Mutations in a nanobody against a Cytophagales HPt domain-containing protein

The target is an HPt domain-containing protein from Cytophagales.

Target sequence: MYQLISPQTIIQYFGDDDKEMLQEMVQIILDTNLNDLKHLHPHYEEKDFSSIKKKCHKAKPSMSYVGAVETRKLLEKIESDLENSRPTYEVLLEHIHIIDKELKHFLDNL

Starting nanobody (VHH), numbered sequentially along the chain: QVQLVESGGGLVQPGGSLRLSCAASGFYFRLYGMNWVRQPPGKGLEWVSGINVRGDFTTYADSVEGRFTIIRDNDKKMVYLQMTSLKTEDTAVYYCAREKSLGASEDLDDLSVEGQGTQVTVSS

Folding the sequences together gives this model.
């Protein structure tokens, strides 16, 4: 049972007939978008909002492709008010850890 | 290994049309957004057009919107750029470029240019 991602949405975008392709898709998301989002604290400390905005923007399509609609909304909220977004980022971090586990579970059940 | 092979360039008069092709191999083509970028003579790369993994969302630089159409064929692993109403300022080497992630981005830093490109020259 998935709280944040949607296997149905993943299958709609990518199909279910090539498990190696789905493994690569998940690995890309884990290694790029999720990894970037897990490590934004230094950017907040340095007030490097340009980097925060760029990384949130890049992650939005990936969240849509895995059906993480609520997580995408958090990314949009951060982008809309970067300077006041620290509390929203803490909620996003909770989502990122859940999505990480859910994507790995999705791979285990292919 | 990742390969992107562009073709279809040539010499064409202003107002003419041309279709560029990009053959992709060595990666799961369906997982990556694809783009066209170009390099005018003596200038740096500029983004031209992008297309998402499904092919149902496309974007264009203002300078080419309404004249260029990006198309992808996931079964053949091909990207196309249909160019019409060509202008002299469209003269450039054209490259197809792969997104570094699943996202579609107009940011050159997020694109991987692998091929030799194809020369488009628009001249009287």
């Amino acid at each position: 049972m998935y709280q944040l991602i949607s296997p149905q949405t993943i299958i709609q975008y990518f199909g279910d007939d090539d498990k190696e392709m789905l493994q690569e898709m998940v690995q890309i998301i884990l290694d790029t978008n999720l990894n970037d989002l897990k490590h934004l604290h230094p950017h907040y400390e340095e007030k490097d909002f340009s980097s925060i905005k760029k990384k949130c923007h890049k992650a939005k399509p990936s969240m849509s492709y895995v059906g993480a609609v609520e997580t995408r909304k958090l990314l949009e909220k951060i982008e809309s008010d970067l300077e006041n977004s620290r509390p929203t980022y803490e909620v996003l971090l909770e989502h990122i850890h859940i999505i990480d586990k859910e994507l790995k579970h999705f791979l285990d059940n292919l | 290994q990742v390969q992107l092979v562009e073709s279809g360039g040539g010499l064409v008069q202003p107002g003419g049309s041309l279709r560029l092709s990009c053959a992709a191999s060595g990666f799961y083509f369906r997982l990556y957004g694809m783009n066209w970028v170009r390099q005018p003579p003596g200038k740096g790369l500029e983004w031209v057009s992008g297309i998402n993994v499904r092919g149902d969302f496309t974007t264009y630089a203002d300078s080419v919107e309404g004249r260029f159409t990006i198309i992808r064929d996931n079964d053949k692993k091909m990207v196309y750029l249909q160019m019409t109403s060509l202008k002299t300022e469209d003269t450039a080497v054209y490259y197809c470029a792969r997104e570094k992630s699943l996202g579609a981005s107009e940011d050159l830093d997020d694109l991987s240019v692998e091929g030799q490109g194809t020369q488009v020259t628009v001249s009287s």

All structures and binding effects here are computed predictions, not laboratory measurements.

The first candidate makes A104R/D107T/D110T in the starting nanobody, and computed binding goes down. Binder D107 and D110 originally form salt bridges with target K54 and K58, respectively, while binder A104 just grazes target P61. The mutant cannot be placed reliably on the target, so its contacts are unknown. Removing negative charges and adding an arginine plausibly suits this lysine-bearing surface poorly, but no single mutation can be blamed. The starting design remains the incumbent.

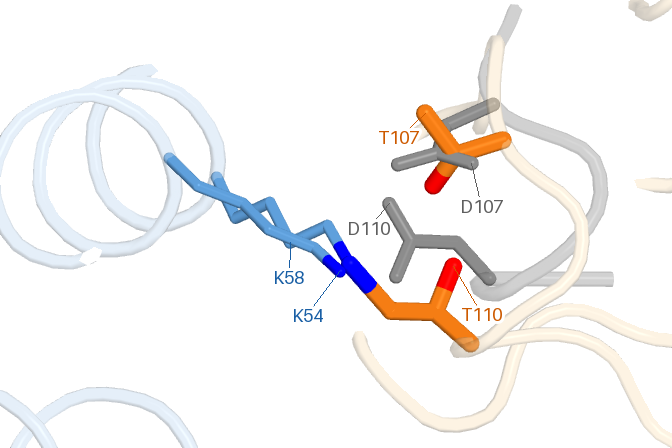
Binder D107T and D110T beside target K54 and K58, with old side chains in gray, new ones in orange and target residues in blue. Here and below, any dashes link polar atoms that lie close in one sampled model; the discussion ignores those that don't recur across predictions.

L31W is predicted to weaken binding greatly. Binder L31 rests against target F14, M21, E24 and M25, a mostly hydrophobic patch formed by helical residues. With tryptophan there is no dependable model of the complex. A likely reading is that the rigid indole needs more room than the patch offers, however well its hydrophobicity matches.

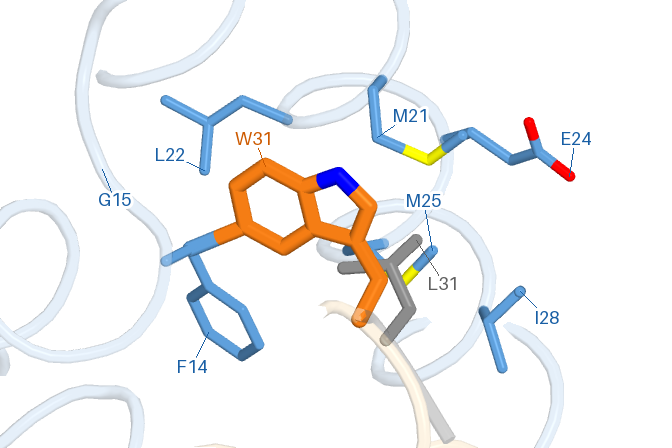
Binder L31W among target F14, M21, E24, M25 and I28.

With Y28V, predicted binding is sharply reduced. The binder's tyrosine lies across target E20, M21 and E24, whereas the valine variant has no convincing bound arrangement. An aromatic ring can cover both a methionine and the carbon stems of neighboring glutamates, and valine is probably too short to do that job.

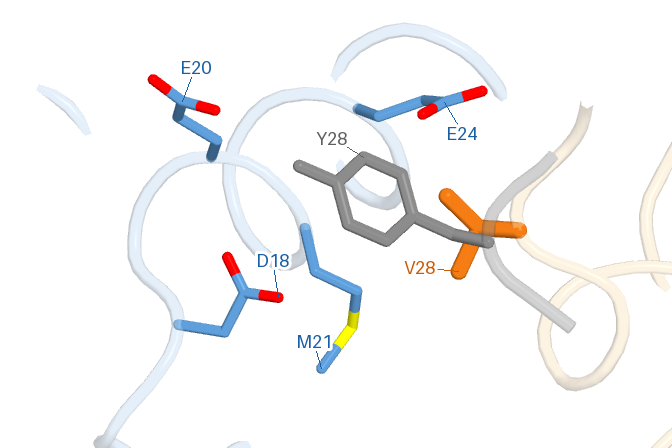
Binder Y28V with target D18, E20, M21 and E24.

L31I is predicted to improve binding. Isoleucine meets the same target residues as leucine did, F14, M21, E24 and M25, so the contacts alone do not explain the gain. The side chains are isomers, and isoleucine's branch at the beta carbon, nearer the backbone, may simply fit the patch better. This candidate becomes the incumbent.

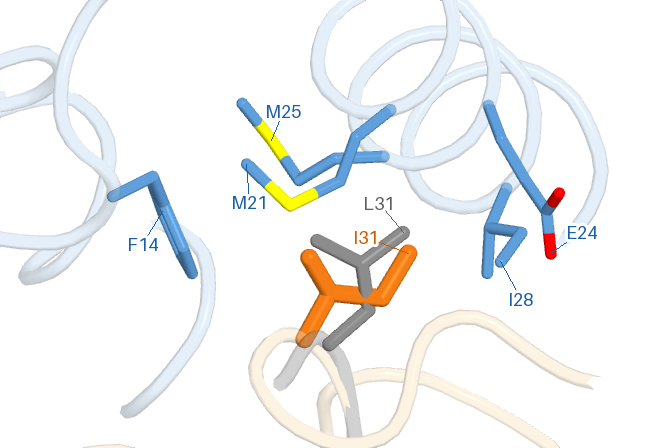
Binder L31I among target F14, M21, E24, M25 and I28.

Adding N52S makes computed binding go up. Binder N52 only brushes target Y65, while the shorter serine hydrogen-bonds to it. Elsewhere, binder Y28 gains a hydrogen bond to target D18, binder I31 reaches target I28, and binder R54 hydrogen-bonds to the backbone of target Y13, although binder D110 loses its packing against target K58. A small hydroxyl side chain may both engage the tyrosine and let the surrounding interface settle. The incumbent now carries L31I/N52S.

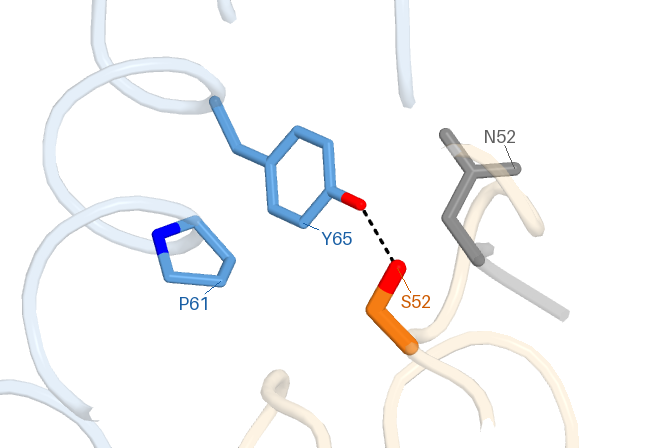
Binder N52S next to target P61 and Y65.

I31Y is computed to be strongly unfavorable. The incumbent's isoleucine nestles among target F14, M21, E24, M25 and I28, and the tyrosine variant yields no trustworthy complex. As with tryptophan, the ring is probably too bulky, and it also brings a hydroxyl into largely nonpolar surroundings.

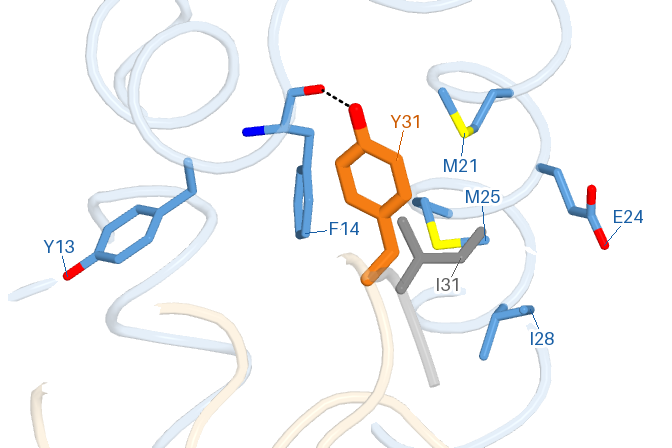
Binder I31Y with target Y13, F14, M21, E24, M25 and I28.

S101K is predicted to impair binding severely. Binder S101 has only glancing contact with target I28, T32 and N33. Lysine leans on target T32 and forms a salt bridge with target D36, but its positive charge also comes close to target K55 and K58, and binder D56 loses its packing against target Y65. Repulsion may outweigh the new ion pair, which is a reason to check every charge around a proposed salt bridge.

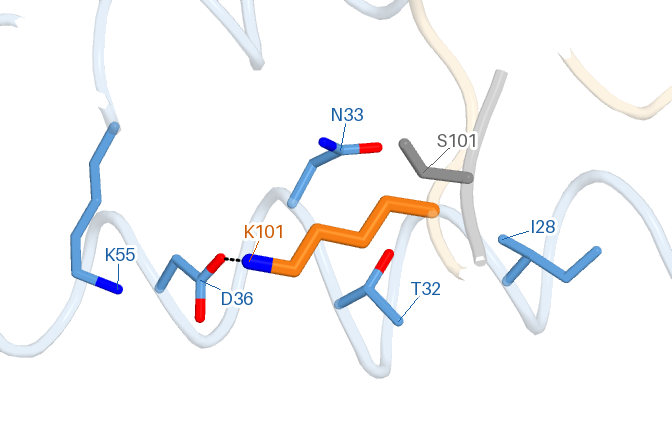
Binder S101K near target I28, T32, N33, D36 and K55.

For I31R, computed binding goes down steeply. Isoleucine's contacts with target F14, M21, E24, M25 and I28 give way to a complex too uncertain to interpret. Arginine could in principle pair with target E24, but its length and the cost of burying its charge among hydrophobic residues probably count for more.

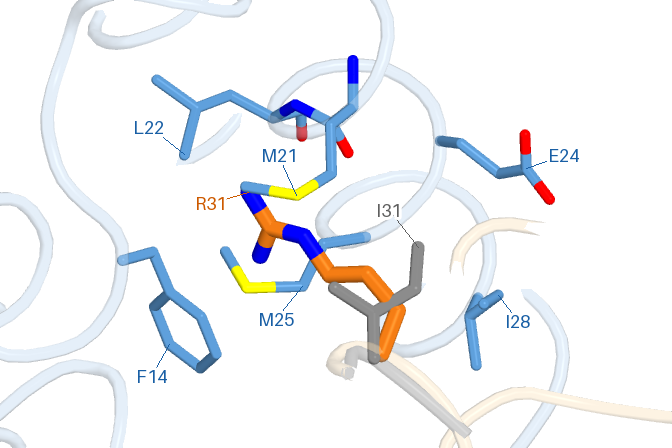
Binder I31R, laid onto the earlier design's pose, with target F14, M21, E24, M25 and I28.

Y32M leaves predicted binding much reduced. Binder Y32 hydrogen-bonds to target E24 and sits against target I28. Methionine loses that bond and only skims target I28. Binder Y28 also lets go of target D18, while binder F57 gains contact with target S64. Tyrosine seems to suit the position because it supplies a firm packing surface and a hydrogen-bond donor together.

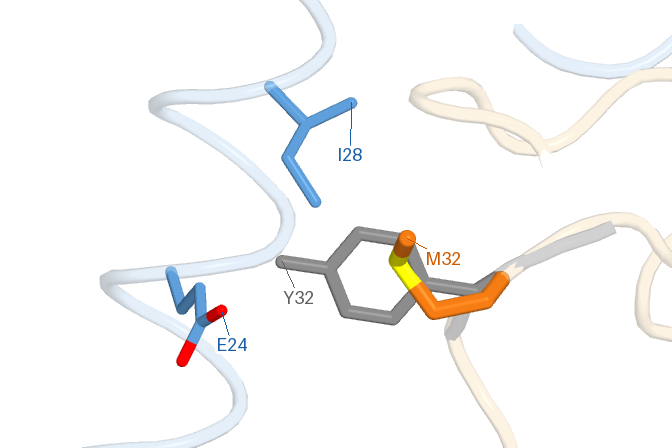
Binder Y32M beside target E24 and I28.

I31F is predicted to weaken binding by a wide margin. Where isoleucine fits against target F14, M21, E24, M25 and I28, phenylalanine gives no reliable placement. Since it has neither a hydroxyl nor a charge, polarity cannot be the whole problem at this position. Excess size is the simplest explanation shared with tryptophan, tyrosine and arginine.

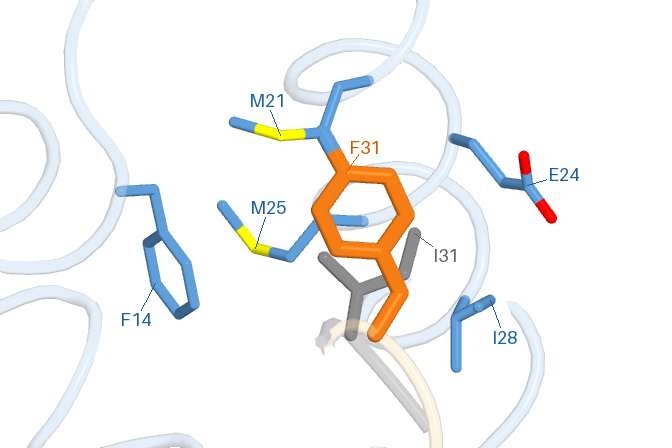
Binder I31F among target F14, M21, E24, M25 and I28.

R54F/K100N/D109A, made on the L31I/N52S incumbent, is predicted to strengthen binding. Binder R54 lies against target Y13 and Y65, hydrogen-bonding to the backbone of the former and using its own backbone to bond to the latter. Phenylalanine gives up those bonds but keeps both neighbors and adds target F14, joining an aromatic cluster. Binder K100 makes marginal contact with target I28 and T32, whereas asparagine settles against target T32 and hydrogen-bonds to target K58. Binder position 109 has no consistent target contact as either aspartate or alanine.

In the same candidate, binder T59 and A104 gain contact with target H57, and A104 also closes in on target P61, while binder V53 loses target F14. Better aromatic packing and less positive charge near target K58 are both plausible contributors, but this comparison cannot separate them. All three mutations pass into the incumbent.

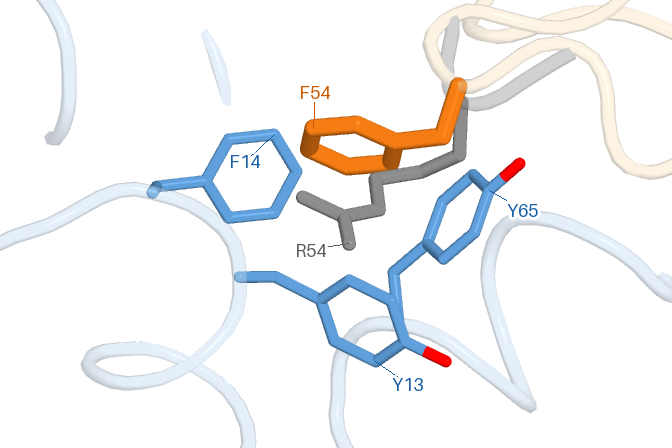
Binder R54F with target Y13, F14 and Y65.

R30V/N100I/S105D is computed to be unfavorable. At binder position 30, valine keeps contact with target M21 but loses arginine's hydrogen bond to the backbone of target F14. Likewise, binder I100 keeps target T32 but lacks asparagine's bond to target K58. Binder D105 stays against that lysine, as serine did, and adds a salt bridge. Binder V53 and L102 gain target F14, while binder S52 loses target P61 and binder T59 and A104 lose target H57. The lost hydrogen bonds may matter, though the three effects are entangled.

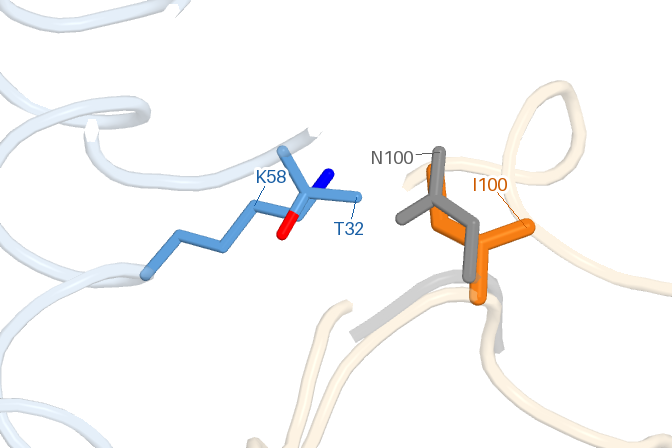
Binder N100I beside target T32 and K58.

With S105D alone, predicted binding is reduced. Serine's packing against target K58 is replaced by a salt bridge, and binder L102 gains target F14. However, binder S52, F57 and T59 lose their contacts with target P61, K60 and H57, respectively. The ion pair may come at the price of a poorer fit along that helix, so complementary charge is not enough here.

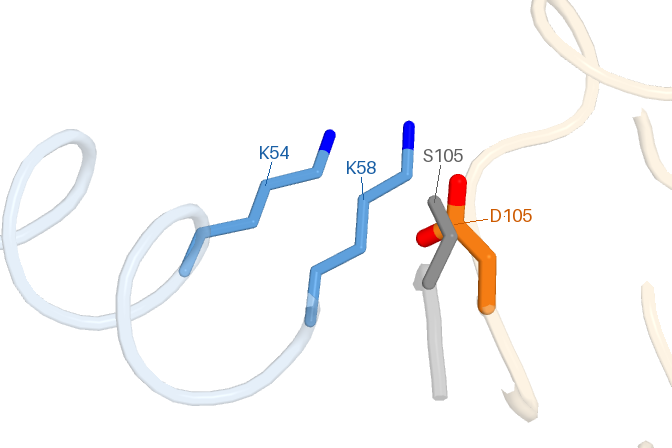
Binder S105D near target K54 and K58.

N100R is predicted to impair binding. Arginine still meets target T32, but where asparagine hydrogen-bonds to target K58, it places a like charge nearby. Binder T59 and A104 lose target H57, A104 also loses target P61, and binder L102 gains target F14. The result supports the inference that a neutral hydrogen-bond acceptor suits this spot better than a long cation.

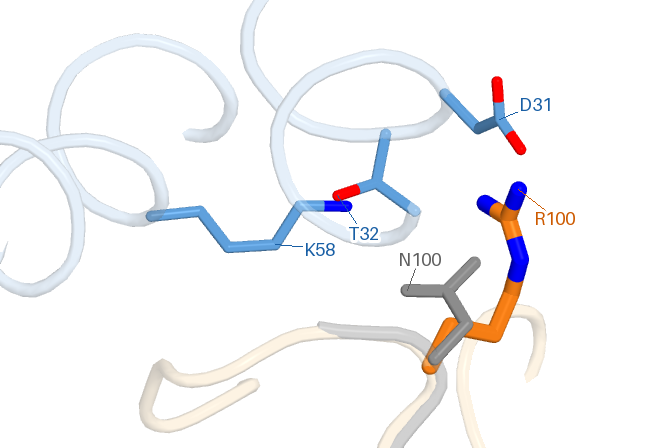
Binder N100R with target D31, T32 and K58.

S52G sends computed binding down. Binder S52 touches target P61 and hydrogen-bonds to target Y65, while glycine holds no lasting contact. Binder F57 trades target K60 for Y65 and binder L102 gains target F14, but binder Y28 loses its bond to target D18 and binder T59 loses target H57. With asparagine and glycine both ranking below serine, the position appears to favor a hydrogen-bonding group on a short side chain.

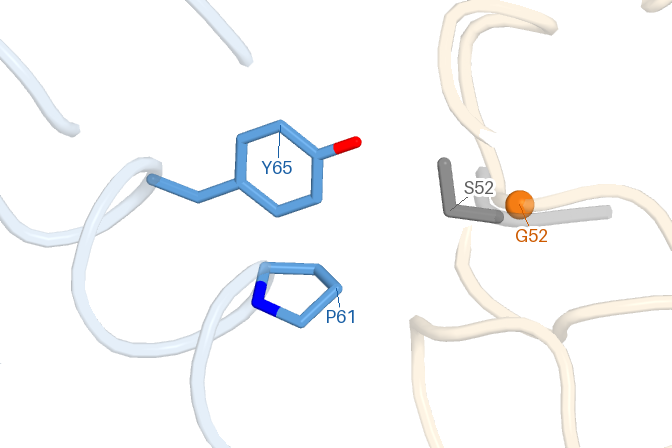
Binder S52G next to target P61 and Y65.

With I31V, predicted binding is essentially unchanged. Valine retains target F14, M21, M25 and I28 but no longer reaches target E24, against which binder Y32 now rests. A compact, beta-branched side chain seems sufficient, with isoleucine's extra carbon adding little. The incumbent keeps I31.

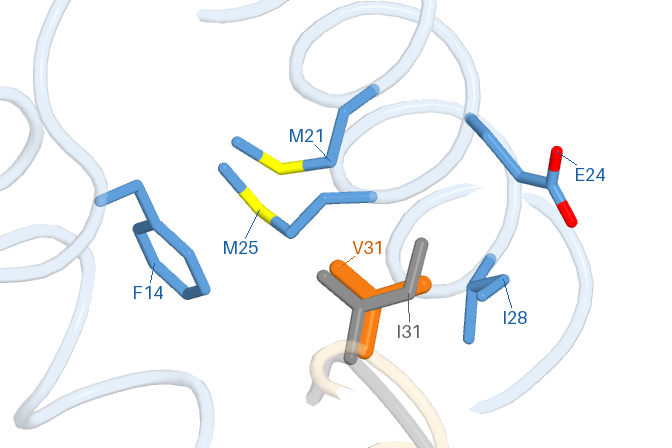
Binder I31V among target F14, M21, E24, M25 and I28.

The best design overall carries L31I/N52S/R54F/K100N/D109A. Its predicted binding is greatly improved over the start, and its interface is modelled with confidence.

Final sequence: QVQLVESGGGLVQPGGSLRLSCAASGFYFRIYGMNWVRQPPGKGLEWVSGISVFGDFTTYADSVEGRFTIIRDNDKKMVYLQMTSLKTEDTAVYYCARENSLGASEDLADLSVEGQGTQVTVSS

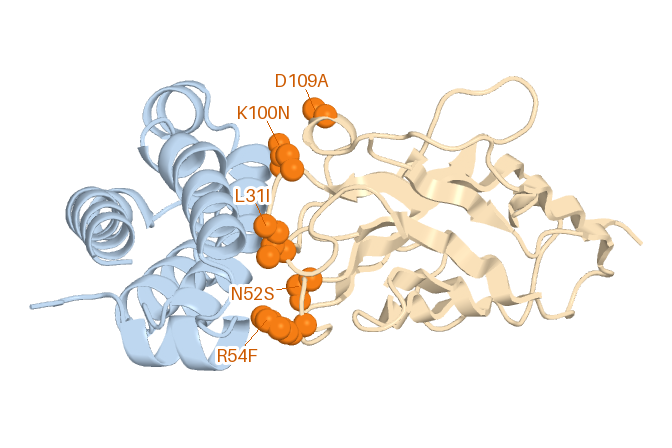
The whole final complex, with the target in pale blue, the binder in pale orange and side chains that differ from the start as orange spheres.

Against this target, the predictions favor isoleucine or valine at binder position 31, facing target F14, M21, M25 and I28. Leucine does less well, and aromatic rings or arginine do far worse. On either side, they favor tyrosines at binder 28 and 32, which combine packing with hydrogen bonds to target D18 and E24, respectively. Around target Y65 they favor serine at binder 52. Phenylalanine at binder 54 fits the target's aromatic cluster of Y13, F14 and Y65, though its support comes only from a combined change. Binder L102 also covers target M25, I28, I29 and Y65, but no candidate varies it.

Near target K58, the predictions favor neutral polar side chains at binder 100 and 105, asparagine and serine, along with keeping binder A104, D107 and D110, which are tested only as a group. They argue against positive charge at binder 100 or 101, and against adding a salt bridge that costs packing elsewhere in the interface.